Designing a minibinder against Fusobacterium Cas2

The target is the CRISPR-associated endoribonuclease Cas2 from Fusobacterium.

Target sequence: MRLLIMFDLPMNDNFEKKEYREFRHFLIENGFLMLQYSVYTRICTNQAMADNYIKKIENYIPTDGSIRGLIITEKQYEKMKIFLGKKSKQESIITDKKMIIF

Starting binder sequence: GLSEDEEEALMEEFVRRLSRVVPELDDSQAQFHGLLFILYLVQEESEGRPVDAQQVMDEMIRMIQRGAEFEEEEEEEEEE

The two are predicted to dock like this:
């Protein structure tokens, strides 16, 4: 399974920009990679592992920040990566009930 | 919960607003973020944590805008 972390931190002054940079670095050190702007992803072997990373991140983030976690299947992740690679632009008909099939 | 028609309407609104706020994203990137927004709403509802869709939309667009701004600034500092 894949854990997606979306985080929000203020960037209004130099101190807050430094906190933003440090938090981004923290995610990278914990095995996360940037997938898109503000979206970081990591492989997790099971739900318990994903929950543990969410807790670790929640304990690290400054109190004026927030995170949102999303857990997706590897099948969903692979379809999303193809979408970002622009290899299959024509098959983006999203009238389905299940977002997982793209 | 959200119906399929409501999900589609929310995704279309999200993509429209995001493209306006972060014009450097192409259509594929904007739709990717729209998909994440919908998947997040569905996940929270299914887990018994219903959220305000408009509030989540506002917050996620702000997050993406800040992320784009940060990455642009990092590129300039490293190149210069």
């Amino acid at each position: 399974m894949r854990l997606l972390i979306m985080f929000d931190l203020p960037m209004n002054d130099n101190f807050e920009k430094k906190e933003y940079r440090e938090f981004r670095h923290f995610l990278i050190e914990n095995g996360f990679l940037m997938l898109q702007y503000s979206v970081y992803t990591r492989i997790c072997t099971n739900q318990a592992m994903a929950d543990n990373y969410i807790k670790k991140i929640e304990n690290y983030i400054p109190t004026d920040g927030s995170i949102r976690g999303l857990i997706i299947t590897e099948k969903q992740y692979e379809k999303m990566k193809i979408f970002l690679g622009k290899k299959s632009k024509q098959e983006s008909i999203i009238t389905d009930k299940k977002m997982i099939i793209f | 919960g959200l119906s399929e028609d409501e999900e589609e309407a929310l995704m279309e609104e999200f993509v429209r607003r995001l493209s306006r706020v972060v014009p450097e994203l192409d259509d594929s990137q904007a739709q990717f973020h729209g998909l994440l927004f919908i998947l997040y709403l569905v996940q929270e509802e299914s887990e018994g944590r219903p959220v305000d869709a408009q509030q989540v939309m506002d917050e996620m667009i702000r997050m993406i805008q800040r992320g784009a701004e940060f990455e642009e600034e990092e590129e300039e500092e490293e190149e210069e």

All structures and binding outcomes here are computed predictions, and none has been measured.

Mutant 1. Do lysine in place of Gln43 and tyrosine in place of Glu69 reduce the binder's hold? The binder's Gln43 hydrogen-bonds to the backbone of target Gly69 and Ile71 and touches Leu70 between them; its Glu69 rests on target Met11.

Result: Yes, the predicted hold is greatly reduced, and the starting design remains the incumbent, or best so far. No reliable bound arrangement emerges. Lysine probably cannot reproduce the glutamine amide's backbone bonding, though either swap could be responsible.

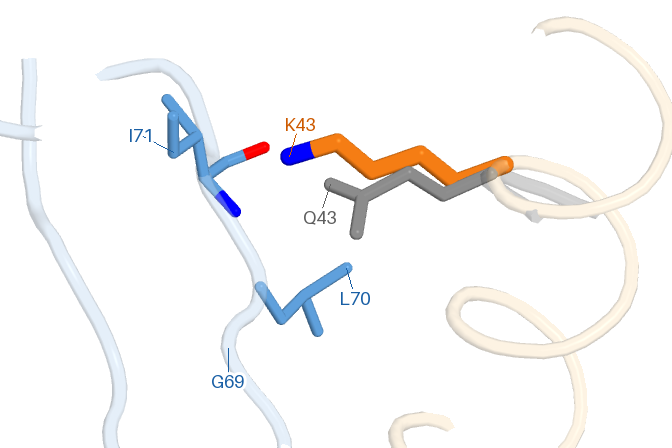
Lysine (orange) in place of Gln43 (gray), overlaid on the earlier pose, with target Gly69, Leu70 and Ile71 (blue). Each close-up shows one of several predicted models, with close polar atoms joined by dashes; the description keeps to bonds found in a majority of the models.

Mutant 2. Are phenylalanine in place of Leu25 and leucine in place of Glu74 a help, a hindrance or neither? Leu25, in a binder loop, touches target Tyr37; Glu74, on helix 3, forms a salt bridge with target Arg21.

Result: A predicted hindrance. Phe25 makes no lasting contact, Leu74 meets target Arg21 without pairing charges, and binder Phe70 shifts from target Arg21 and Arg24 to Lys17. Any of these losses may contribute.

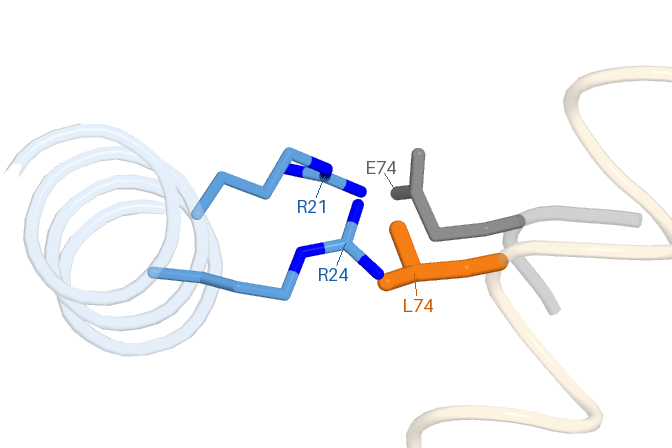
Leucine in place of Glu74, with target Arg21 and Arg24.

Mutant 3. How do threonine in place of Leu35 and alanine in place of Glu75 change binding? Binder Leu35, on helix 2, lies against target Phe102; Glu75 has no regular partner.

Result: They leave predicted binding about as it is. Thr35 only grazes target Met80, Phe83 and Phe102, suggesting that leucine's bulk adds little here.

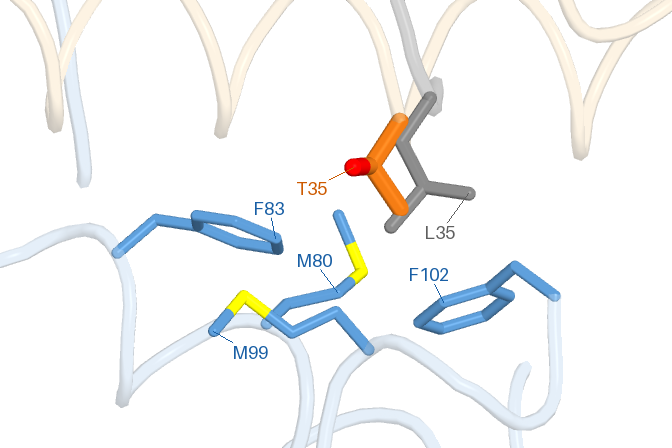
Threonine in place of Leu35, with target Met80, Phe83 and Phe102.

Mutant 4. With arginine in place of Leu35 and aspartate in place of Glu77, is the binder better, worse or equivalent? The leucine touches target Phe102, and the glutamate pairs with target Arg21.

Result: Roughly equivalent, as modelled. Arg35 finds no stable contact and the shorter Asp77 scarcely reaches target Arg21, so both original contacts look dispensable.

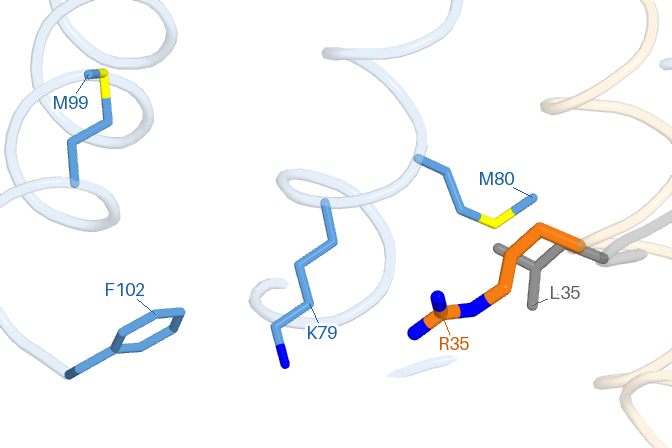
Arginine in place of Leu35, with target Lys79, Met80 and Phe102.

Mutant 5. Is affinity likely to be gained or lost with alanine in place of Leu39 and aspartate in place of Glu73? Leu39, on helix 2, meets target Leu70; Glu73 pairs with target Lys17.

Result: Likely neither; predicted affinity holds. Ala39 still reaches target Leu70 and Asp73 keeps the salt bridge, which may be why shortening both is tolerated.

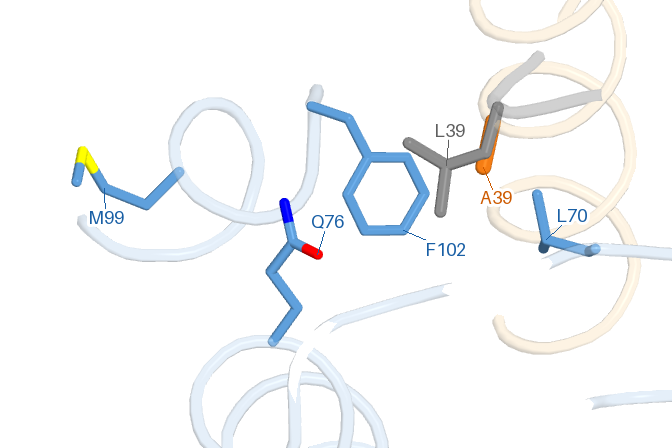
Alanine in place of Leu39, with target Leu70, Gln76 and Phe102.

Mutant 6. Does binding rise with leucine in place of Arg66 and lysine in place of Glu74? Arg66, on helix 3, forms a salt bridge with target Asp8 and hydrogen-bonds to the neighbouring Leu9 backbone. Glu74 pairs with target Arg21.

Result: No, predicted binding falls. Leu66 merely brushes the target, and Lys74 puts a positive charge near target Arg24. Lost attraction and added repulsion probably both count.

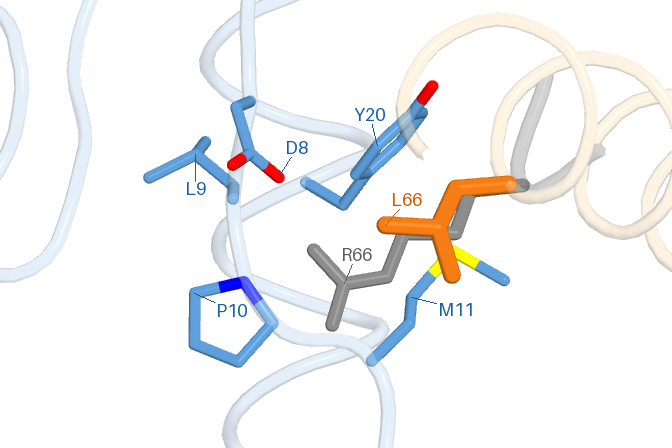
Leucine in place of Arg66, with target Asp8, Leu9 and Met11.

Mutant 7. Do threonine in place of Glu59 and tyrosine in place of Glu77 loosen the hold? These helix 3 glutamates form salt bridges with target Arg68 and Arg21, respectively.

Result: No, the computed hold is essentially unaffected. Thr59 rests against target Arg68, while Tyr77 has no settled contact. Neither salt bridge seems essential.

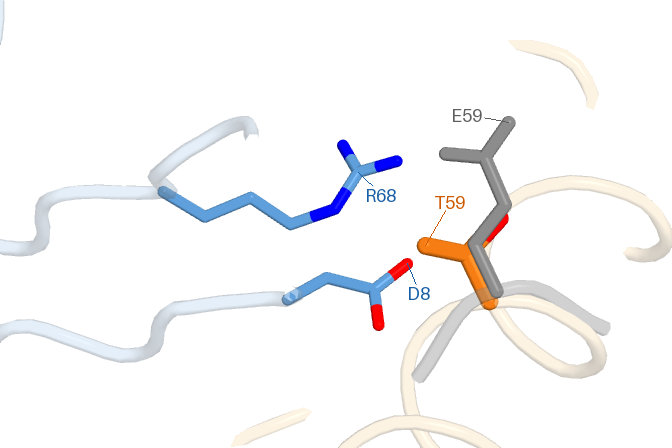
Threonine in place of Glu59, with target Asp8 and Arg68.

Mutant 8. What is the verdict on tyrosine in place of Met63 and valine in place of Gly67? Met63, on helix 3, covers target Met6, Phe7, Asp8 and Ser38, and its backbone bonds to that serine. Gly67 skims target Tyr20, Tyr37 and Ser38.

Result: A hindrance, by prediction. Tyr63 hydrogen-bonds to target Ser66 but loses target Met6 and Ser38, while Val67 contacts target Phe7, Tyr37 and Ser38. The combined bulk may keep the helix from seating well.

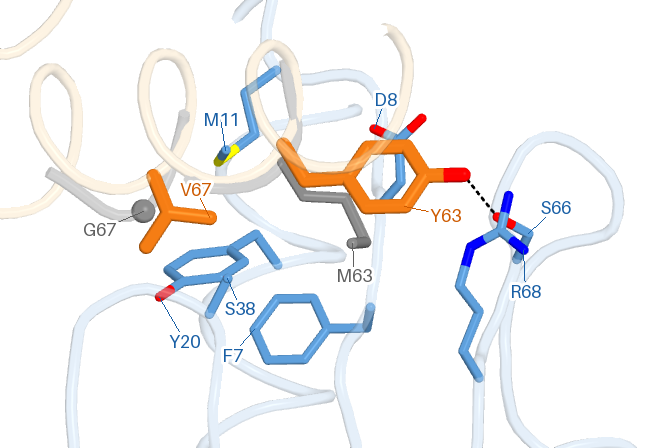
Tyrosine in place of Met63 and valine in place of Gly67, with target Phe7, Asp8, Ser38 and Ser66.

Mutant 9. What do glycine in place of Ala68 and alanine in place of Glu73 do to binding? Ala68 touches target Tyr37, and Glu73 pairs with target Lys17.

Result: They leave modelled binding much as it is. Gly68 hardly reaches target Tyr37, though binder Val22 now meets that ring. Ala73 gives up the salt bridge, which appears optional.

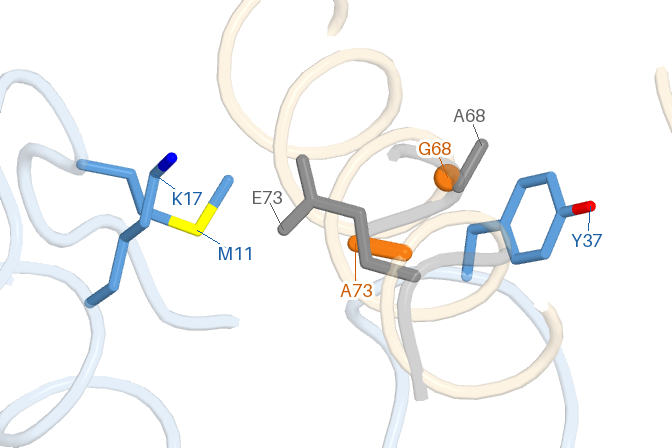
Glycine in place of Ala68 and alanine in place of Glu73, with target Met11, Lys17 and Tyr37.

Mutant 10. Do leucine in place of Phe70 and glycine in place of Glu73 make a better, worse or equivalent binder? Phe70, on helix 3, sits among target Met11, Tyr20, Arg21 and Arg24; Glu73 pairs with target Lys17.

Result: A worse binder, as predicted. Leu70 loses target Arg24, and Gly73 has no partner. Since alanine is tolerated at 73, the missing aromatic ring is a plausible cause, but glycine may also destabilize the helix.

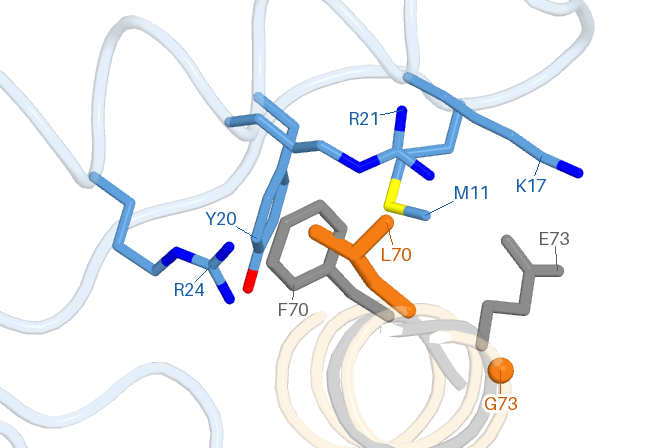
Leucine in place of Phe70 and glycine in place of Glu73, with target Met11, Lys17, Tyr20, Arg21 and Arg24.

Mutant 11. Is a binder with isoleucine in place of Leu25 and tyrosine in place of Arg66 likely to gain or lose affinity? Leu25 touches target Tyr37; Arg66 bonds to target Asp8 and Leu9.

Result: It is expected to lose affinity. Ile25 lets go of the target, and Tyr66 lies against target Leu9 and Pro10 without arginine's polar bonds. Packing probably cannot replace those bonds, although the loop swap may share the blame.

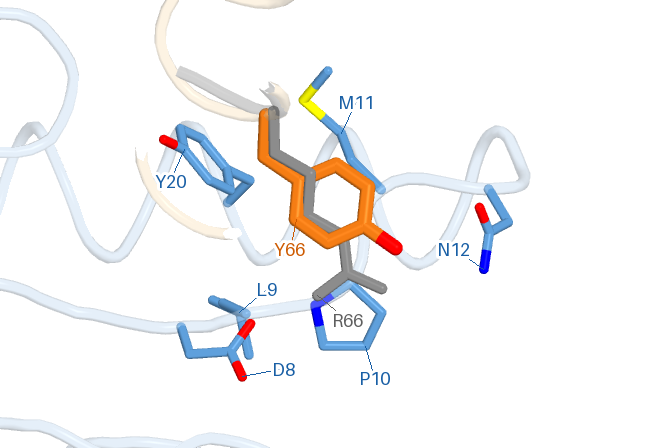
Tyrosine in place of Arg66, with target Asp8, Leu9 and Pro10.

Mutant 12. Do glutamate in place of Phe32 and arginine in place of Glu59 reduce the hold? Phe32, on helix 2, nestles among target Leu35, Gln36, Met80, Phe83 and Leu84; Glu59 pairs with target Arg68.

Result: Yes, the predicted hold is sharply reduced. The complex is too uncertain to read contacts from. A charge facing a largely hydrophobic patch is probably costly, and Arg59 may repel target Arg68.

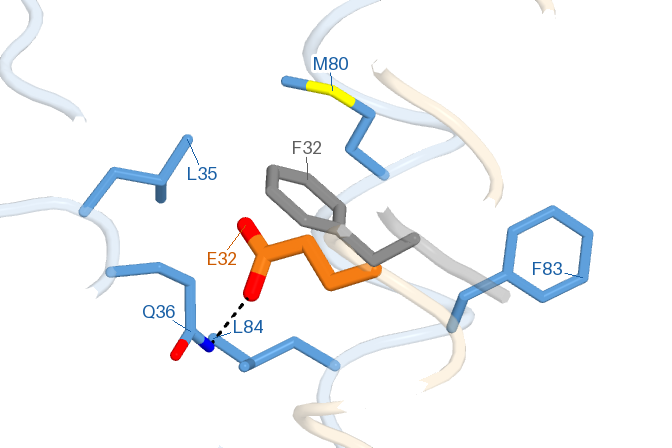
Glutamate in place of Phe32, with target Leu35, Met80, Phe83 and Leu84.

Mutant 13. Are glutamate in place of Val15 and threonine in place of Ile64 a help, a hindrance or neither? Val15, on helix 1, makes no consistent target contact; Ile64, on helix 3, grazes target Tyr37 and Ser38.

Result: A predicted help, and both swaps enter the incumbent. Glu15 stays off the target and Thr64 still only grazes it, so their own contacts do not explain the gain. Binder Met60 now meets target Met6 and binder Met63 meets target Arg68, perhaps because helix 3 settles differently.

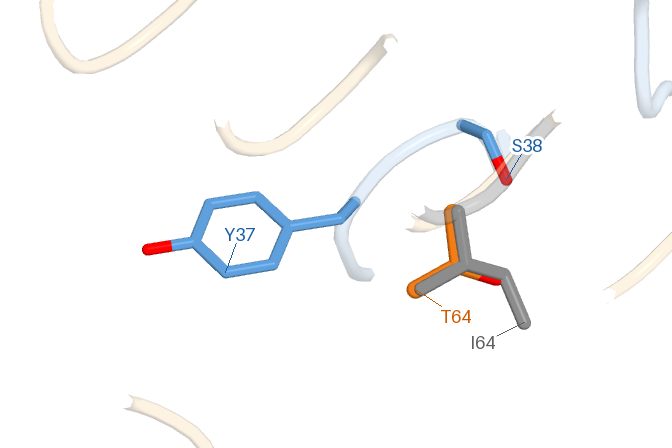
Threonine in place of Ile64, with target Tyr37 and Ser38.

Mutant 14. How does binding change with lysine in place of Phe32 and aspartate in place of Glu59? Phe32's patch now includes target Val39. Glu59 bonds to target Ser66 and Arg68, close to the like-charged target Asp8.

Result: They severely erode predicted binding. Lys32 retains only target Leu84, and binder Ser28 and Gln31 lose target Phe83. Asp59 keeps its salt bridge, making lost hydrophobic packing the likelier cause.

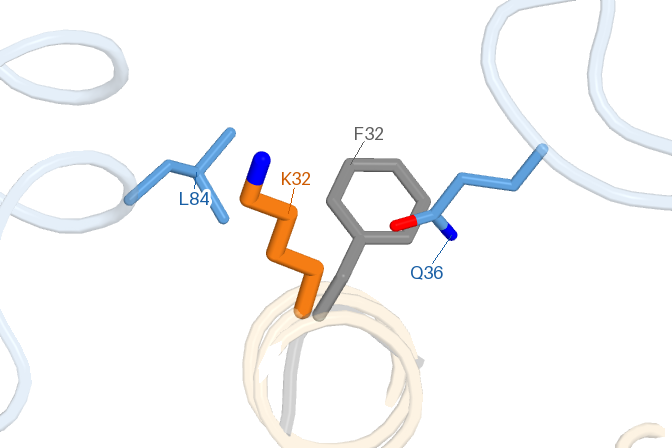
Lysine in place of Phe32, with the old binder overlaid on the new pose beside target Gln36 and Leu84.

Mutant 15. With tyrosine in place of His33 and alanine in place of Met63, is the binder better, worse or equivalent? His33, on helix 2, touches target Gln36; Met63 covers target Met6, Phe7, Asp8 and Arg68.

Result: A better binder, as modelled, and the incumbent takes both swaps. Tyr33 reaches target Met6, Gln36 and Val39 and hydrogen-bonds to the target's Tyr37 backbone. Ala63 touches target Asp8, and its backbone bonds to target Ser38. The larger ring and smaller side chain may complement each other, but neither is tested alone.

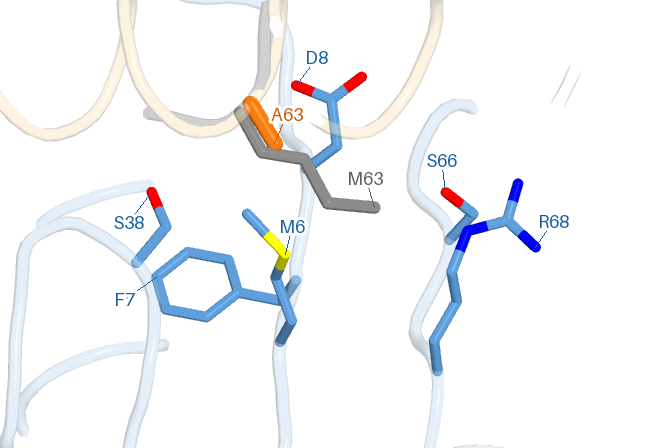
Alanine in place of Met63, with target Met6, Phe7, Asp8 and Ser38.

Mutant 16. Is affinity likely to be gained or lost with glutamine in place of Phe32 and lysine in place of Ala68? Phe32 contacts target Leu35, Gln36, Val39, Met80 and Leu84; Ala68 touches target Tyr37.

Result: A loss of affinity is predicted. Lys68 keeps target Tyr37, while Gln32 retains most of the patch and hydrogen-bonds to target Gln36 and the target's Met80 backbone. These bonds apparently do not make up for the aromatic ring, though the lysine may contribute to the loss.

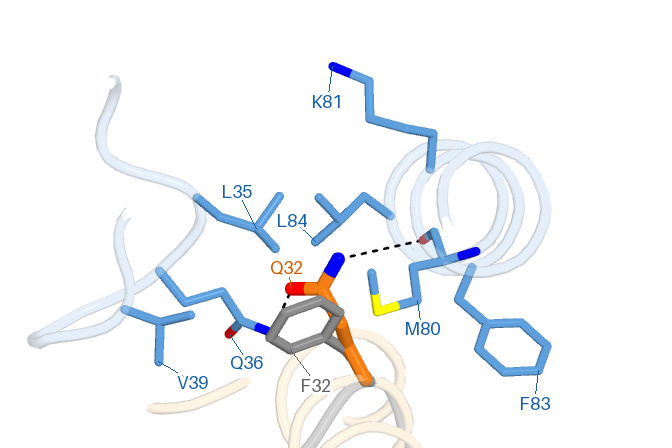
Glutamine in place of Phe32, with target Leu35, Gln36, Val39 and Met80.

Mutant 17. Does binding rise with glycine in place of Ser28 and serine in place of Glu79? Ser28, on helix 2, rests on target Phe83; Glu79, near the binder's end, has no regular partner.

Result: Yes, computed binding rises, and both swaps join the incumbent. Gly28 only brushes target Phe83 and Ser79 remains unengaged, so the contacts leave the gain unexplained.

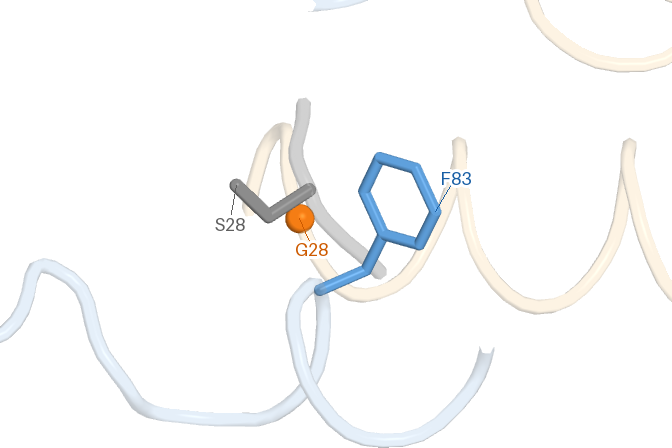
Glycine in place of Ser28, with target Phe83.

Mutant 18. Do tryptophan in place of Tyr33 and leucine in place of Gln43 weaken the hold? Besides packing against the target, Tyr33 hydrogen-bonds to its backbone at Tyr37, and Gln43 does so at target Gly69 and Ile71.

Result: Yes, the predicted hold is far weaker. Trp33 still touches target Gln36 and Val39, and Leu43 touches target Leu70, but neither keeps the backbone bonds. That loss probably matters, though the two effects cannot be separated.

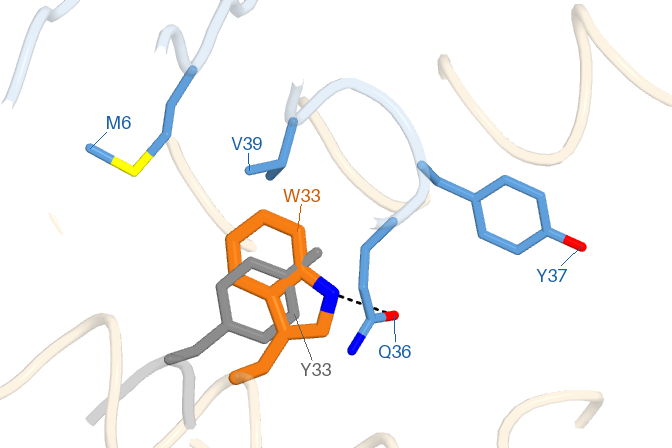
Tryptophan in place of Tyr33, with target Met6, Gln36, Tyr37 and Val39.

The best design is mutant 17, which carries Glu15, Gly28, Tyr33, Ala63, Thr64 and Ser79. It is predicted to bind far better than the starting design, with a confidently modelled interface.

Final binder sequence: GLSEDEEEALMEEFERRLSRVVPELDDGQAQFYGLLFILYLVQEESEGRPVDAQQVMDEMIRATQRGAEFEEEEEEEESE

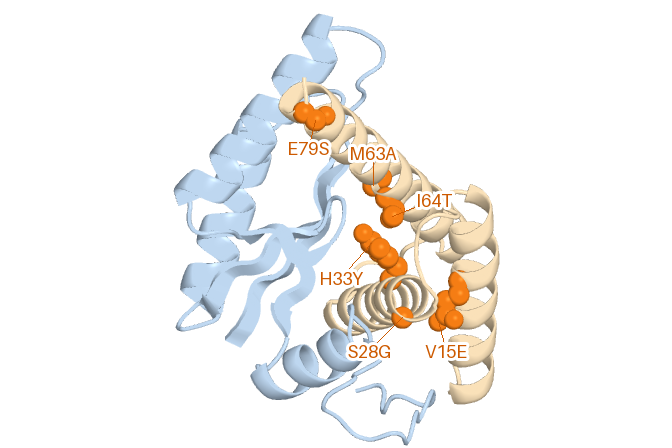
The final complex, with the target pale blue, the binder pale orange and side chains that differ from the start as orange spheres.

On binder helix 2, the predictions favor phenylalanine at 32 for the hydrophobic patch of target Leu35, Val39, Met80 and Leu84. They also favor side chains that hydrogen-bond to the target's backbone: tyrosine at 33 and glutamine at 43. On helix 3, they favor a small residue at 63 alongside Tyr33, arginine at 66 for target Asp8, an aromatic ring at 70, and acidic residues at 71 and 74 facing target Arg24 and Arg21, although 71 is never varied. In the loop, leucine at 25 keeps a contact with target Tyr37 that both replacements lose.

Binder positions 35, 39 and 77 appear tolerant, as does 73 for aspartate or alanine. The predictions disfavor charged or polar residues at 32, losing the amide at 43 or the arginine at 66, added bulk at 63 and 67 together, and positive charges facing the target's arginines. Because every mutant carries two swaps, each preference for a single position remains an inference.